# Substitutions in a minibinder against Dopa 4,5-dioxygenase

The starting design is a 67-residue minibinder with three helices and a C-terminal loop. It has no reliably modelled position on its target, Dopa 4,5-dioxygenase from Dikarya.

Target sequence: MSSRLPANPAPTTYPSPLEGIDTSIPLPTTRNADGKSLTNLEPRVRSRAYEEFVEPITKNNNGFDFHIYYMQSVPAQLQFARELHERIRREFPELRIYTFWEKPVGPHPVAMFEVNTFTPHQTGALFSWLAVHRGPLSVLIHPNTDDAYRDHTELPTWMGKPWPLYTDLLKGH

Starting binder: MTEREKELLEKFKEAYDAWLDNSPGPYEPLQDMFEQFAKDNNLTIKEVIDLYYKYKEVYQPGVKIPI

Computed backbone of the complex, before any changes:
Amino acid sequence: MSSRLPANPAPTTYPSPLEGIDTSIPLPTTRNADGKSLTNLEPRVRSRAYEEFVEPITKNNNGFDFHIYYMQSVPAQLQFARELHERIRREFPELRIYTFWEKPVGPHPVAMFEVNTFTPHQTGALFSWLAVHRGPLSVLIHPNTDDAYRDHTELPTWMGKPWPLYTDLLKGH
Amino acid sequence: MTEREKELLEKFKEAYDAWLDNSPGPYEPLQDMFEQFAKDNNLTIKEVIDLYYKYKEVYQPGVKIPI
């Protein structure tokens, strides 16, 4: 069992989630017909986050990497991962997908393959699809910013069991 | 490359290839192998990481490391 865990995020210097936001109009305190969810302000203007990745996520290449991990010494996982790789290529032919690695490479502790998304719509679609279809495999989901170390330590989301990444390889990138 | 550097690179290749062959165990992280290699050869972790990138350049040219 590995004793190495992902690095903890930087301490306590995060800006307020309300920084830069106009809060002069109070939010409603009423509930919708379900008796539980809150009424929101009118008019309901859609966030730009539906169409564009938020800063500092890159907009001139793929904003996210999805790494789908499998244990290459476990035949059932290898078979499932190969079939999933093919299925993703057939389901999402517009996404960039890389070679099926059969051994660990770079910071990755087990074998994996990578899929890239370029828009919030693609990212949401692949996320929800993998929630249902990934089976027993873990997925690392991380943005691409100008700080690869942060991208792999502070900013990841994991589906399933998280794997310890060798992030020292990424320092100074 | 100096003879010393060539010798270190060959030792690193042997250690890394052995790690790959035995790494089907999901809980033996690459970091542990690098730390042991650094100790065994009186190197810093940075020097071992530099060897890793040199190993990729020499033995796997043109292969991009996915991150």

Every structure and binding effect described here is predicted by computation, not measured. Each round makes substitutions in the baseline, the best design so far, and is compared with it.

## Round 1: Y27→P and E35→K

The binder's Y27 lies in the loop after helix 1, and E35 in helix 2. Neither has known partners, since the baseline has no settled placement. The modelled interface is about as good after the substitutions as before, so the baseline stays. P27 rests against the target's P109 and V110, while K35 finds no consistent partner. These contacts bring no net gain.

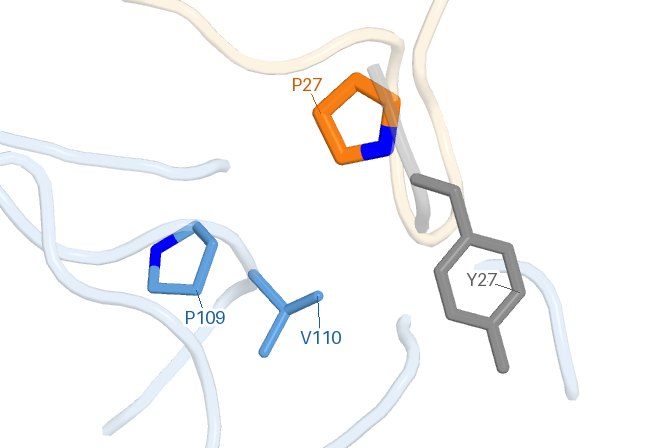
Y27→P beside target P109 and V110, with the old binder laid onto the new pose, the old side chain gray, the new one orange and target residues blue. Each close-up shows one of several predicted models, with close polar atoms joined by dashes; the discussion ignores those that don't recur across predictions.

## Round 2: Y16→D and Y52→Q

Two binder tyrosines, in helices 1 and 3 and without assignable contacts, give way to smaller polar residues. The pair is expected to hurt and is dropped. This variant also lacks a dependable placement, so contacts cannot explain the decline.

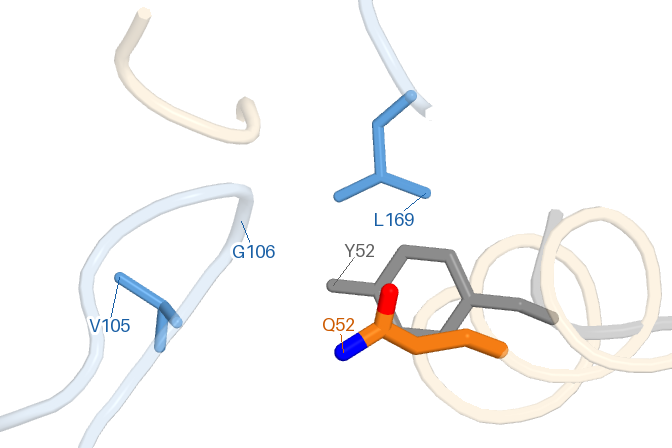
Y52→Q with target V105, G106 and L169.

## Round 3: D21→E and F34→L

The binder's acidic D21 in helix 1 lengthens, and F34 in helix 2 loses its aromatic ring. Their partners are undefined. The modelled interface deteriorates, leaving the baseline as it is. With neither design docking convincingly, the cause stays open.

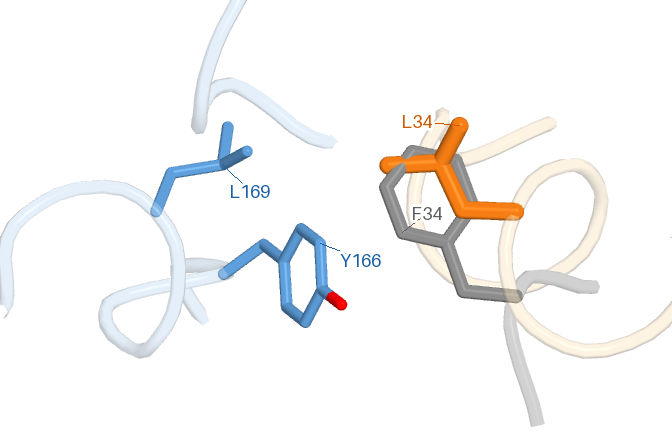
F34→L with target Y166 and L169.

## Round 4: I49→V and Y53→L

Both substitutions shrink side chains in the binder's helix 3, which has no established contacts. Together they are expected to hurt, and neither is kept. Less hydrophobic surface could be responsible, but there is no trustworthy pose to check this against.

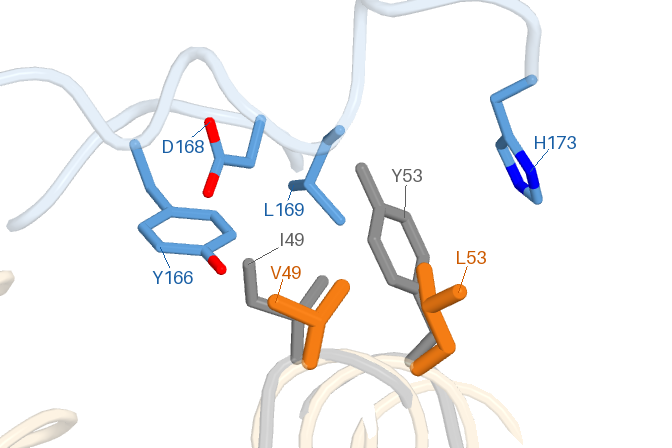
I49→V and Y53→L near target Y166, D168, L169 and H173, with the old binder laid onto the new pose.

## Round 5: P29→Y and Q31→K

The binder's P29 sits just before helix 2 and Q31 within it, both without defined partners. The modelled interface improves, and this design becomes the baseline. It takes up a definite position, with Y29 against the target's P109 and P164, and K31 along the target's Y166. Aromatic rings pair well with prolines, and lysine's hydrocarbon stem can lie across a ring, so either substitution may contribute.

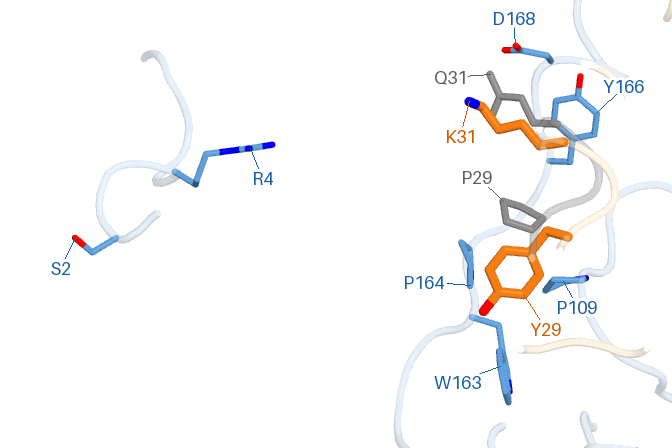
P29→Y and Q31→K, with target residues including P109, W163, P164 and Y166.

## Round 6: Y52→N and P66→V

In helix 3, the binder's Y52 touches the target's L169. P66, in the binder's tail, nestles against the target's W101, V105 and M112 and makes a backbone hydrogen bond to H108. The modelled interface deteriorates sharply, and the pair is discarded. The binder no longer docks reliably. Asparagine offers little hydrophobic surface and valine lacks proline's backbone constraint, so two anchors may have weakened at once.

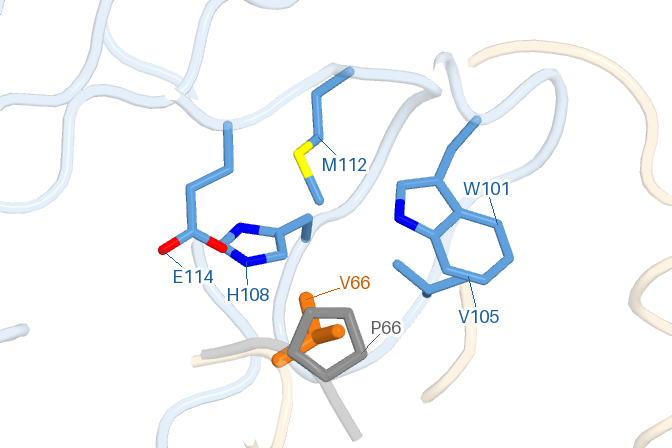
P66→V among target W101, V105, H108, M112 and E114.

## Round 7: L20→A and P26→L

The binder's L20, in helix 1, leans on the target's K103, while P26 in the following loop meets the target's M71 and W163. These substitutions are expected to help greatly, and both enter the baseline.

A20 hydrogen-bonds through its backbone to the target's Q72 and touches P104, whereas L26 has no lasting partner. The binder's W19 and S23 now engage target P109, and binder P24 reaches target M71, although the contacts of binder Y29 with P109 and binder I49 with target D168 lapse. A smaller residue at 20 may let the helix approach more closely, or removing the proline may reshape the loop.

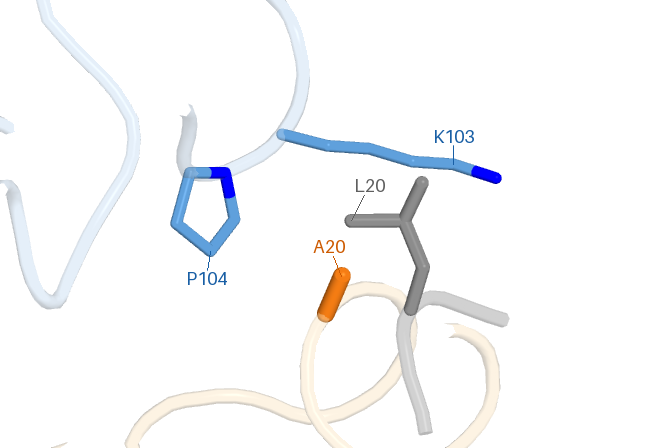
L20→A beside target K103 and P104.

## Round 8: L30→T and V63→E

The binder's L30, in helix 2, contacts the target's Y166, and V63 in the tail contacts the target's W101. With both made more polar, the modelled interface improves, giving a new baseline.

T30 and E63 keep the same partners. The binder's P24 gains target Q72 and P104, and its L26 gains target M71. Meanwhile binder W19 and S23 lose their contacts with target P109, and binder A20 leaves P104. The loop seems to resettle, but the contacts do not show which substitution matters.

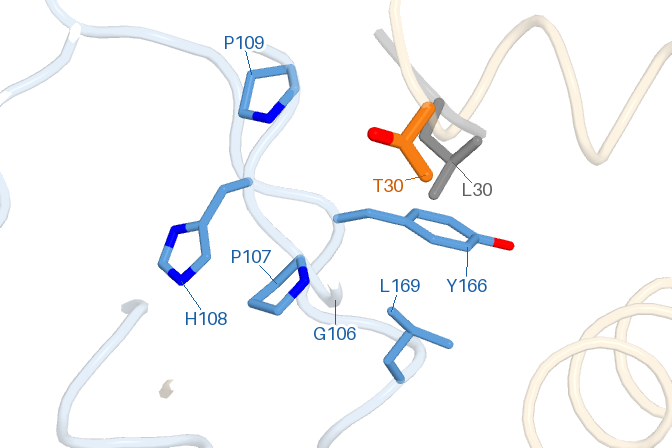
L30→T with target G106 to P109, Y166 and L169.

## Round 9: G25→A, Y29→Q, D50→M and I67→A

The binder's loop residue G25 grazes the target's M71, P109, V110 and W163, and Y29 lies against P109, W163 and P164. D50 in helix 3 hydrogen-bonds to target H173. The binder's terminal I67 touches target P107 and L170, with backbone hydrogen bonds to H142 and H152.

The combination is expected to hurt badly and is set aside. No dependable pose survives. Losing the ring at 29 and the bulk at 67 is a plausible cause, though any of the four could contribute.

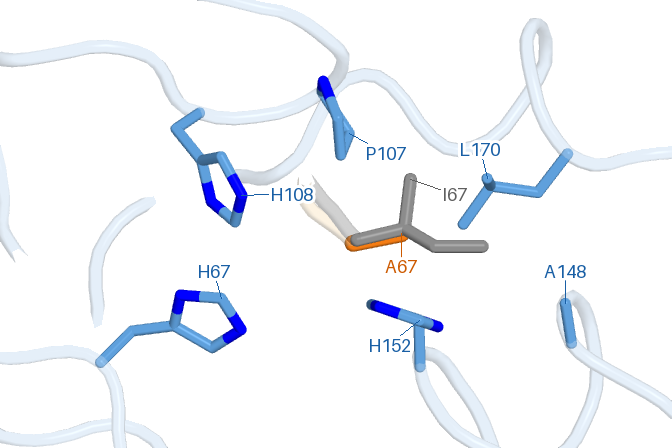
I67→A with target H67, P107, H108, A148, H152 and L170.

## Round 10: N22→S, E28→G, Y59→F and Q60→Y

These binder positions lie at the end of helix 1, in the following loop, at the end of helix 3 and in the tail. None consistently touches the target. The modelled interface improves, and all four substitutions are carried forward.

S22 brushes the target's Q72, while the others remain out of contact. Nearby, binder A20 meets target K103, binder D21 makes a backbone hydrogen bond to Q72, and binder S23 rests on target P104. The binder's P24 gives up Q72 and P104, and its L26 leaves target M71. The benefit is probably indirect, perhaps through the shape of the loop.

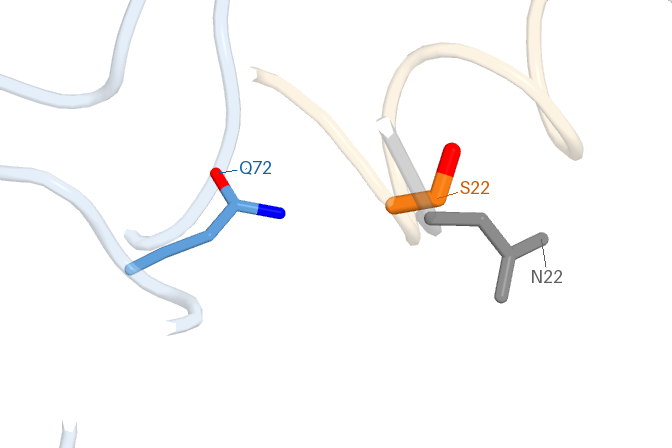
N22→S beside target Q72.

## Round 11: Y52→A and K56→R

In helix 3, the binder's Y52 lies against the target's G106 and L169 and hydrogen-bonds to the G106 backbone. K56 only skims target V105. A large deterioration of the modelled interface follows, so the baseline holds.

Neither new residue keeps a partner, and contacts also disappear between binder D21, P24 and I49 and target Q72, V110 and Y166, respectively. Alanine supplies neither tyrosine's ring nor its hydroxyl, making position 52 the likelier cause.

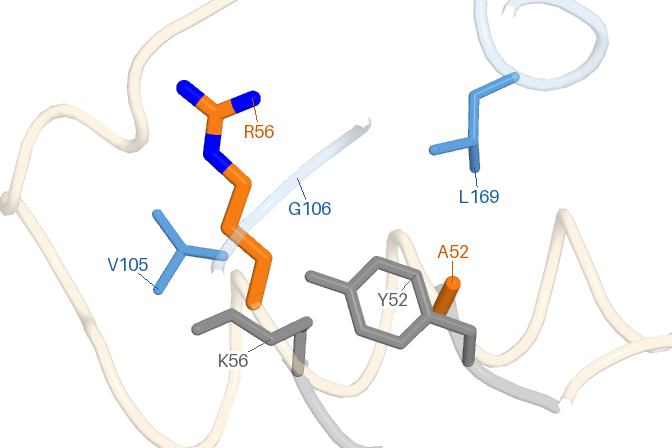
Y52→A and K56→R with target V105, G106 and L169.

## Round 12: Y29→R, T30→H, I49→L and K56→Y

The binder's Y29 spans the target's P109, V110, W163 and P164, and T30 touches Y166. In helix 3, I49 meets target Y166, D168 and L169, while K56 grazes V105. This set is expected to hurt considerably and is not retained.

R29 has no stable contact, and L49 misses D168. H30 adds target P107, P109 and a hydrogen bond to the G106 backbone, and the binder's Y56 and Y60 reach target W101. However, binder D21, S23 and P24 each lose a contact. The additions apparently cannot offset the losses, notably the ring at 29.

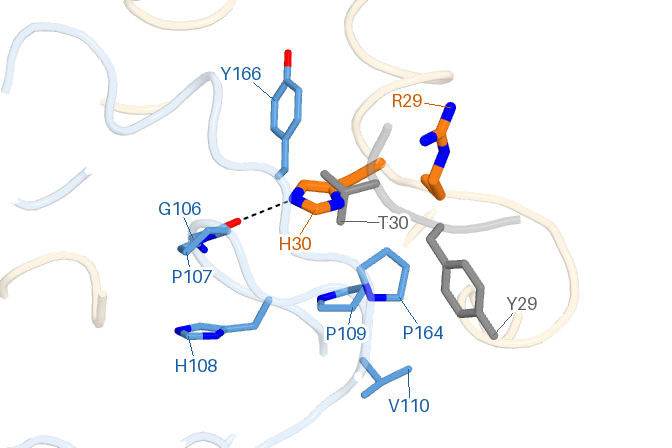
T30→H and Y29→R with target G106 to V110, P164 and Y166.

## Round 13: I45→V and I67→V

The binder's I45, in helix 3, lightly contacts the target's Y166. Its I67 sits against target P107, H152 and L170, with backbone hydrogen bonds to H142 and H152. The modelled interface is essentially unchanged, and the baseline keeps its isoleucines. Both valines preserve these contacts, probably because they share isoleucine's branching next to the backbone.

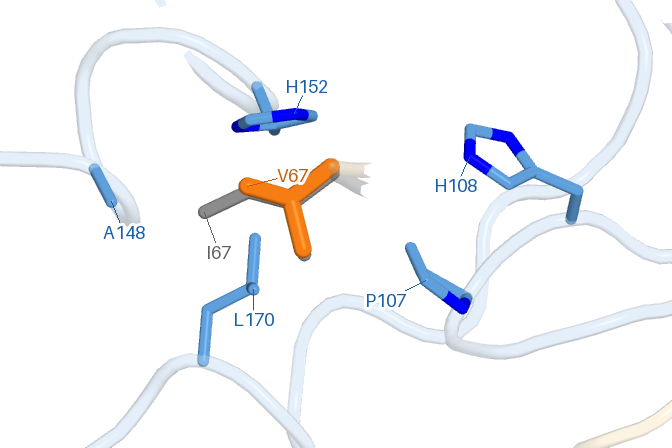
I67→V with target P107, H108, A148, H152 and L170.

## Round 14: D21→H and Y29→F

The binder's D21 lies against the target's K103, forms a salt bridge with it, and makes a backbone hydrogen bond to Q72. Y29 covers the target's P109, V110, W163 and P164. The modelled interface deteriorates, and the pair is left behind.

H21 only skims Q72 and K103, F29 loses V110, and binder S23 comes off target P104. Removing the negative charge beside K103 is a likely cost, although tyrosine's hydroxyl may also matter.

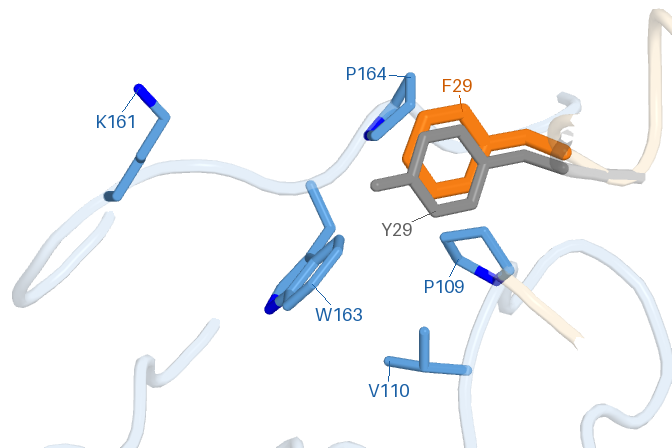
Y29→F with target P109, V110, K161, W163 and P164.

## Round 15: P24→H and Y29→L

Both binder residues lie in the loop after helix 1, P24 against the target's M71 and V110, and Y29 against P109, V110, W163 and P164. The substitutions are expected to hurt, so the baseline stands.

H24 keeps only a glancing contact with V110, and L29 reaches just the prolines. Binder I49 and D50 gain target H173, but binder D21 loses its bond to target Q72. Leucine probably covers less of this patch than tyrosine, and histidine may loosen the loop.

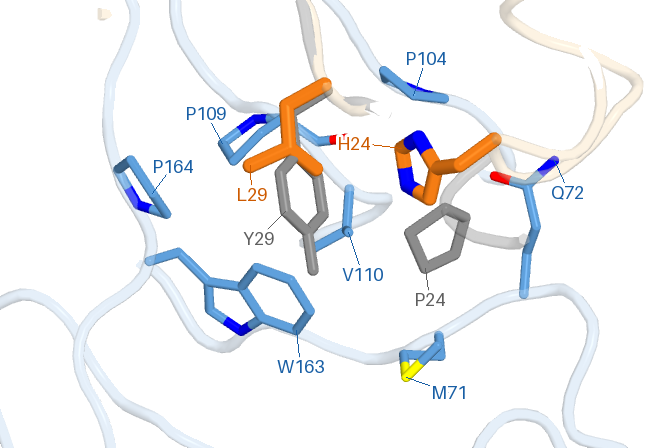
Y29→L and P24→H with target M71, Q72, P104, P109, V110, W163 and P164.

## Round 16: A20→D and Y52→E

The binder's A20 touches the target's K103 and bonds through its backbone to Q72. Y52 contacts target G106 and L169 and hydrogen-bonds to the G106 backbone. With acids at both positions, the modelled interface deteriorates severely, and neither is adopted. The binder loses its defined placement. Glutamate is a poor match for L169, and aspartate may be hard to accommodate so close to the target, despite the nearby lysine.

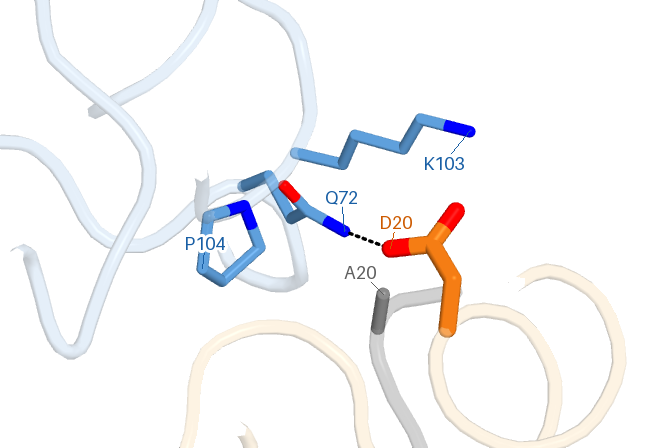
A20→D with target Q72, K103 and P104.

## Round 17: T30→L and F34→L

In helix 2, the binder's T30 touches the target's Y166, and F34 touches both Y166 and L169. The two leucines are expected to hurt substantially and are dropped.

Both still meet Y166, but L34 falls short of L169. Binder P24 gains target W163, while binder A20 loses target K103. The missing ring and the reversal of round 8's substitution at 30 may each contribute.

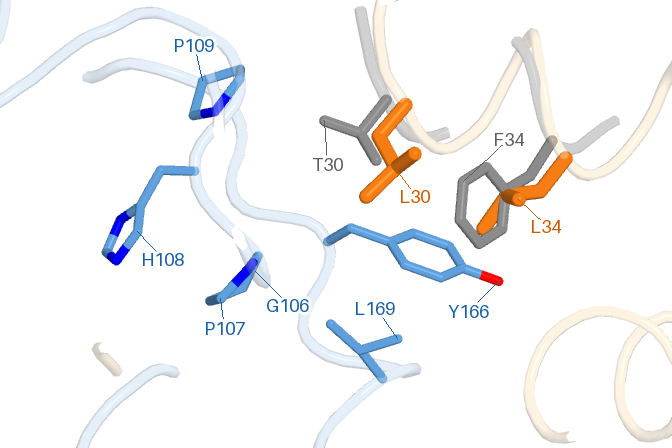
T30→L and F34→L with target G106 to P109, Y166 and L169.

## Round 18: E63→D and I65→Q

In the binder's tail, E63 lies against the target's W101, and I65 brushes G106 and P107. The modelled interface deteriorates markedly, and the baseline is retained.

D63 loses W101, perhaps because it presents less hydrocarbon surface than glutamate or the original valine. Q65 rests on G106, while binder Y52 stops lying against that residue. Isoleucine may support the local arrangement more than its light contacts suggest.

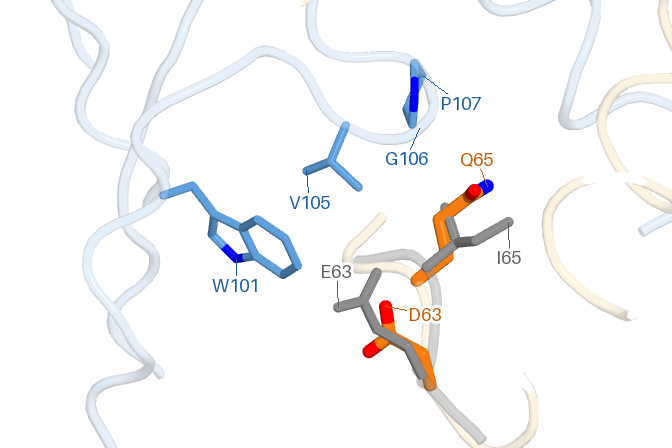
I65→Q and E63→D with target W101, V105, G106 and P107.

## Round 19: I65→A and I67→L

The binder's I65 skims the target's G106 and P107. Its I67 touches target P107, H152 and L170, with backbone hydrogen bonds to H142 and H152. This pair is expected to hurt greatly and is not kept.

A65 grazes target V105 and G106. L67 adds a backbone bond to the target's H67 but no longer rests against H152. Binder Y52 again loses its close fit against G106, which suggests a supporting role for I65, though leucine's different branching may also cost something.

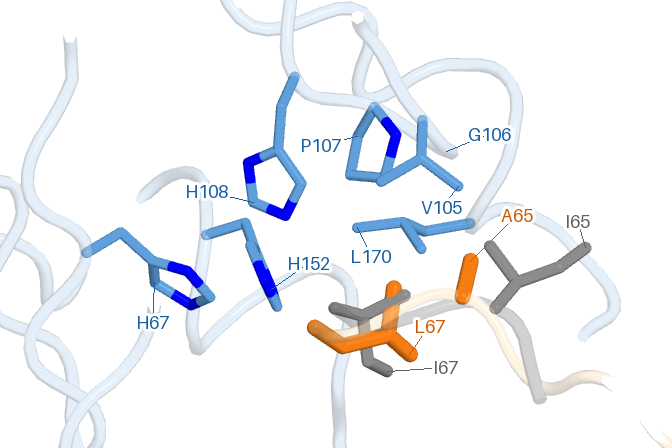
I67→L and I65→A with target H67, V105 to H108, H152 and L170.

## The best design

The design from round 10 is the best overall, with a confidently modelled interface that is much improved over the start. It carries L20→A, N22→S, P26→L, E28→G, P29→Y, L30→T, Q31→K, Y59→F, Q60→Y and V63→E.

Final binder: MTEREKELLEKFKEAYDAWADSSPGLYGYTKDMFEQFAKDNNLTIKEVIDLYYKYKEVFYPGEKIPI

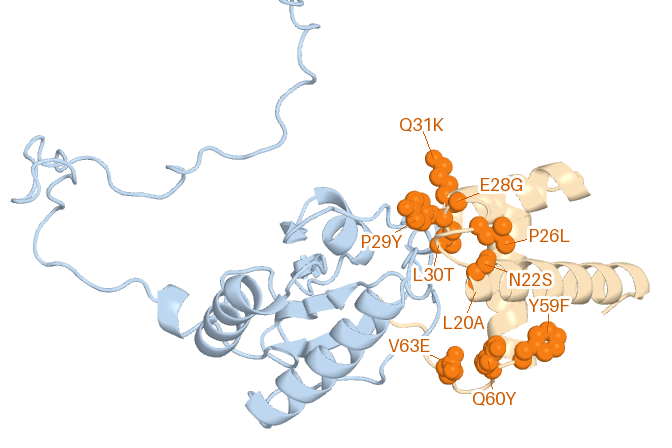
The whole final complex, with the target pale blue, the binder pale orange and the side chains that differ from the start as orange spheres.

## What this target wants from a binder

Because substitutions came in groups, preferences at single positions are inferences. Around the end of helix 1, the predictions favor a small residue at binder position 20 and aspartate at 21, facing the target's Q72 and K103. The binder's W19 and S23 rest on target P104, and its P24 covers target M71 and V110. Tyrosine is favored at binder position 29, where it spans the target's P109, V110, W163 and P164.

Around the target's Y166 and L169, the predictions favor mostly hydrophobic and aromatic cover from binder F34, I49, Y52 and Y53, with T30 and K31 alongside. Tyrosine suits 52 because it can also hydrogen-bond to the target's G106 backbone.

In the binder's tail, they favor glutamate at 63 and proline at 66 against the target's W101, with isoleucine at 65. Isoleucine or valine suits position 67, whose backbone bonds to the target's H142 and H152.

The predictions argue against small or polar replacements for the binder's Y52, removing the rings at 29 or 34, shortening E63 and replacing I65. New contacts elsewhere do not make up for disturbing these positions in any variant modelled.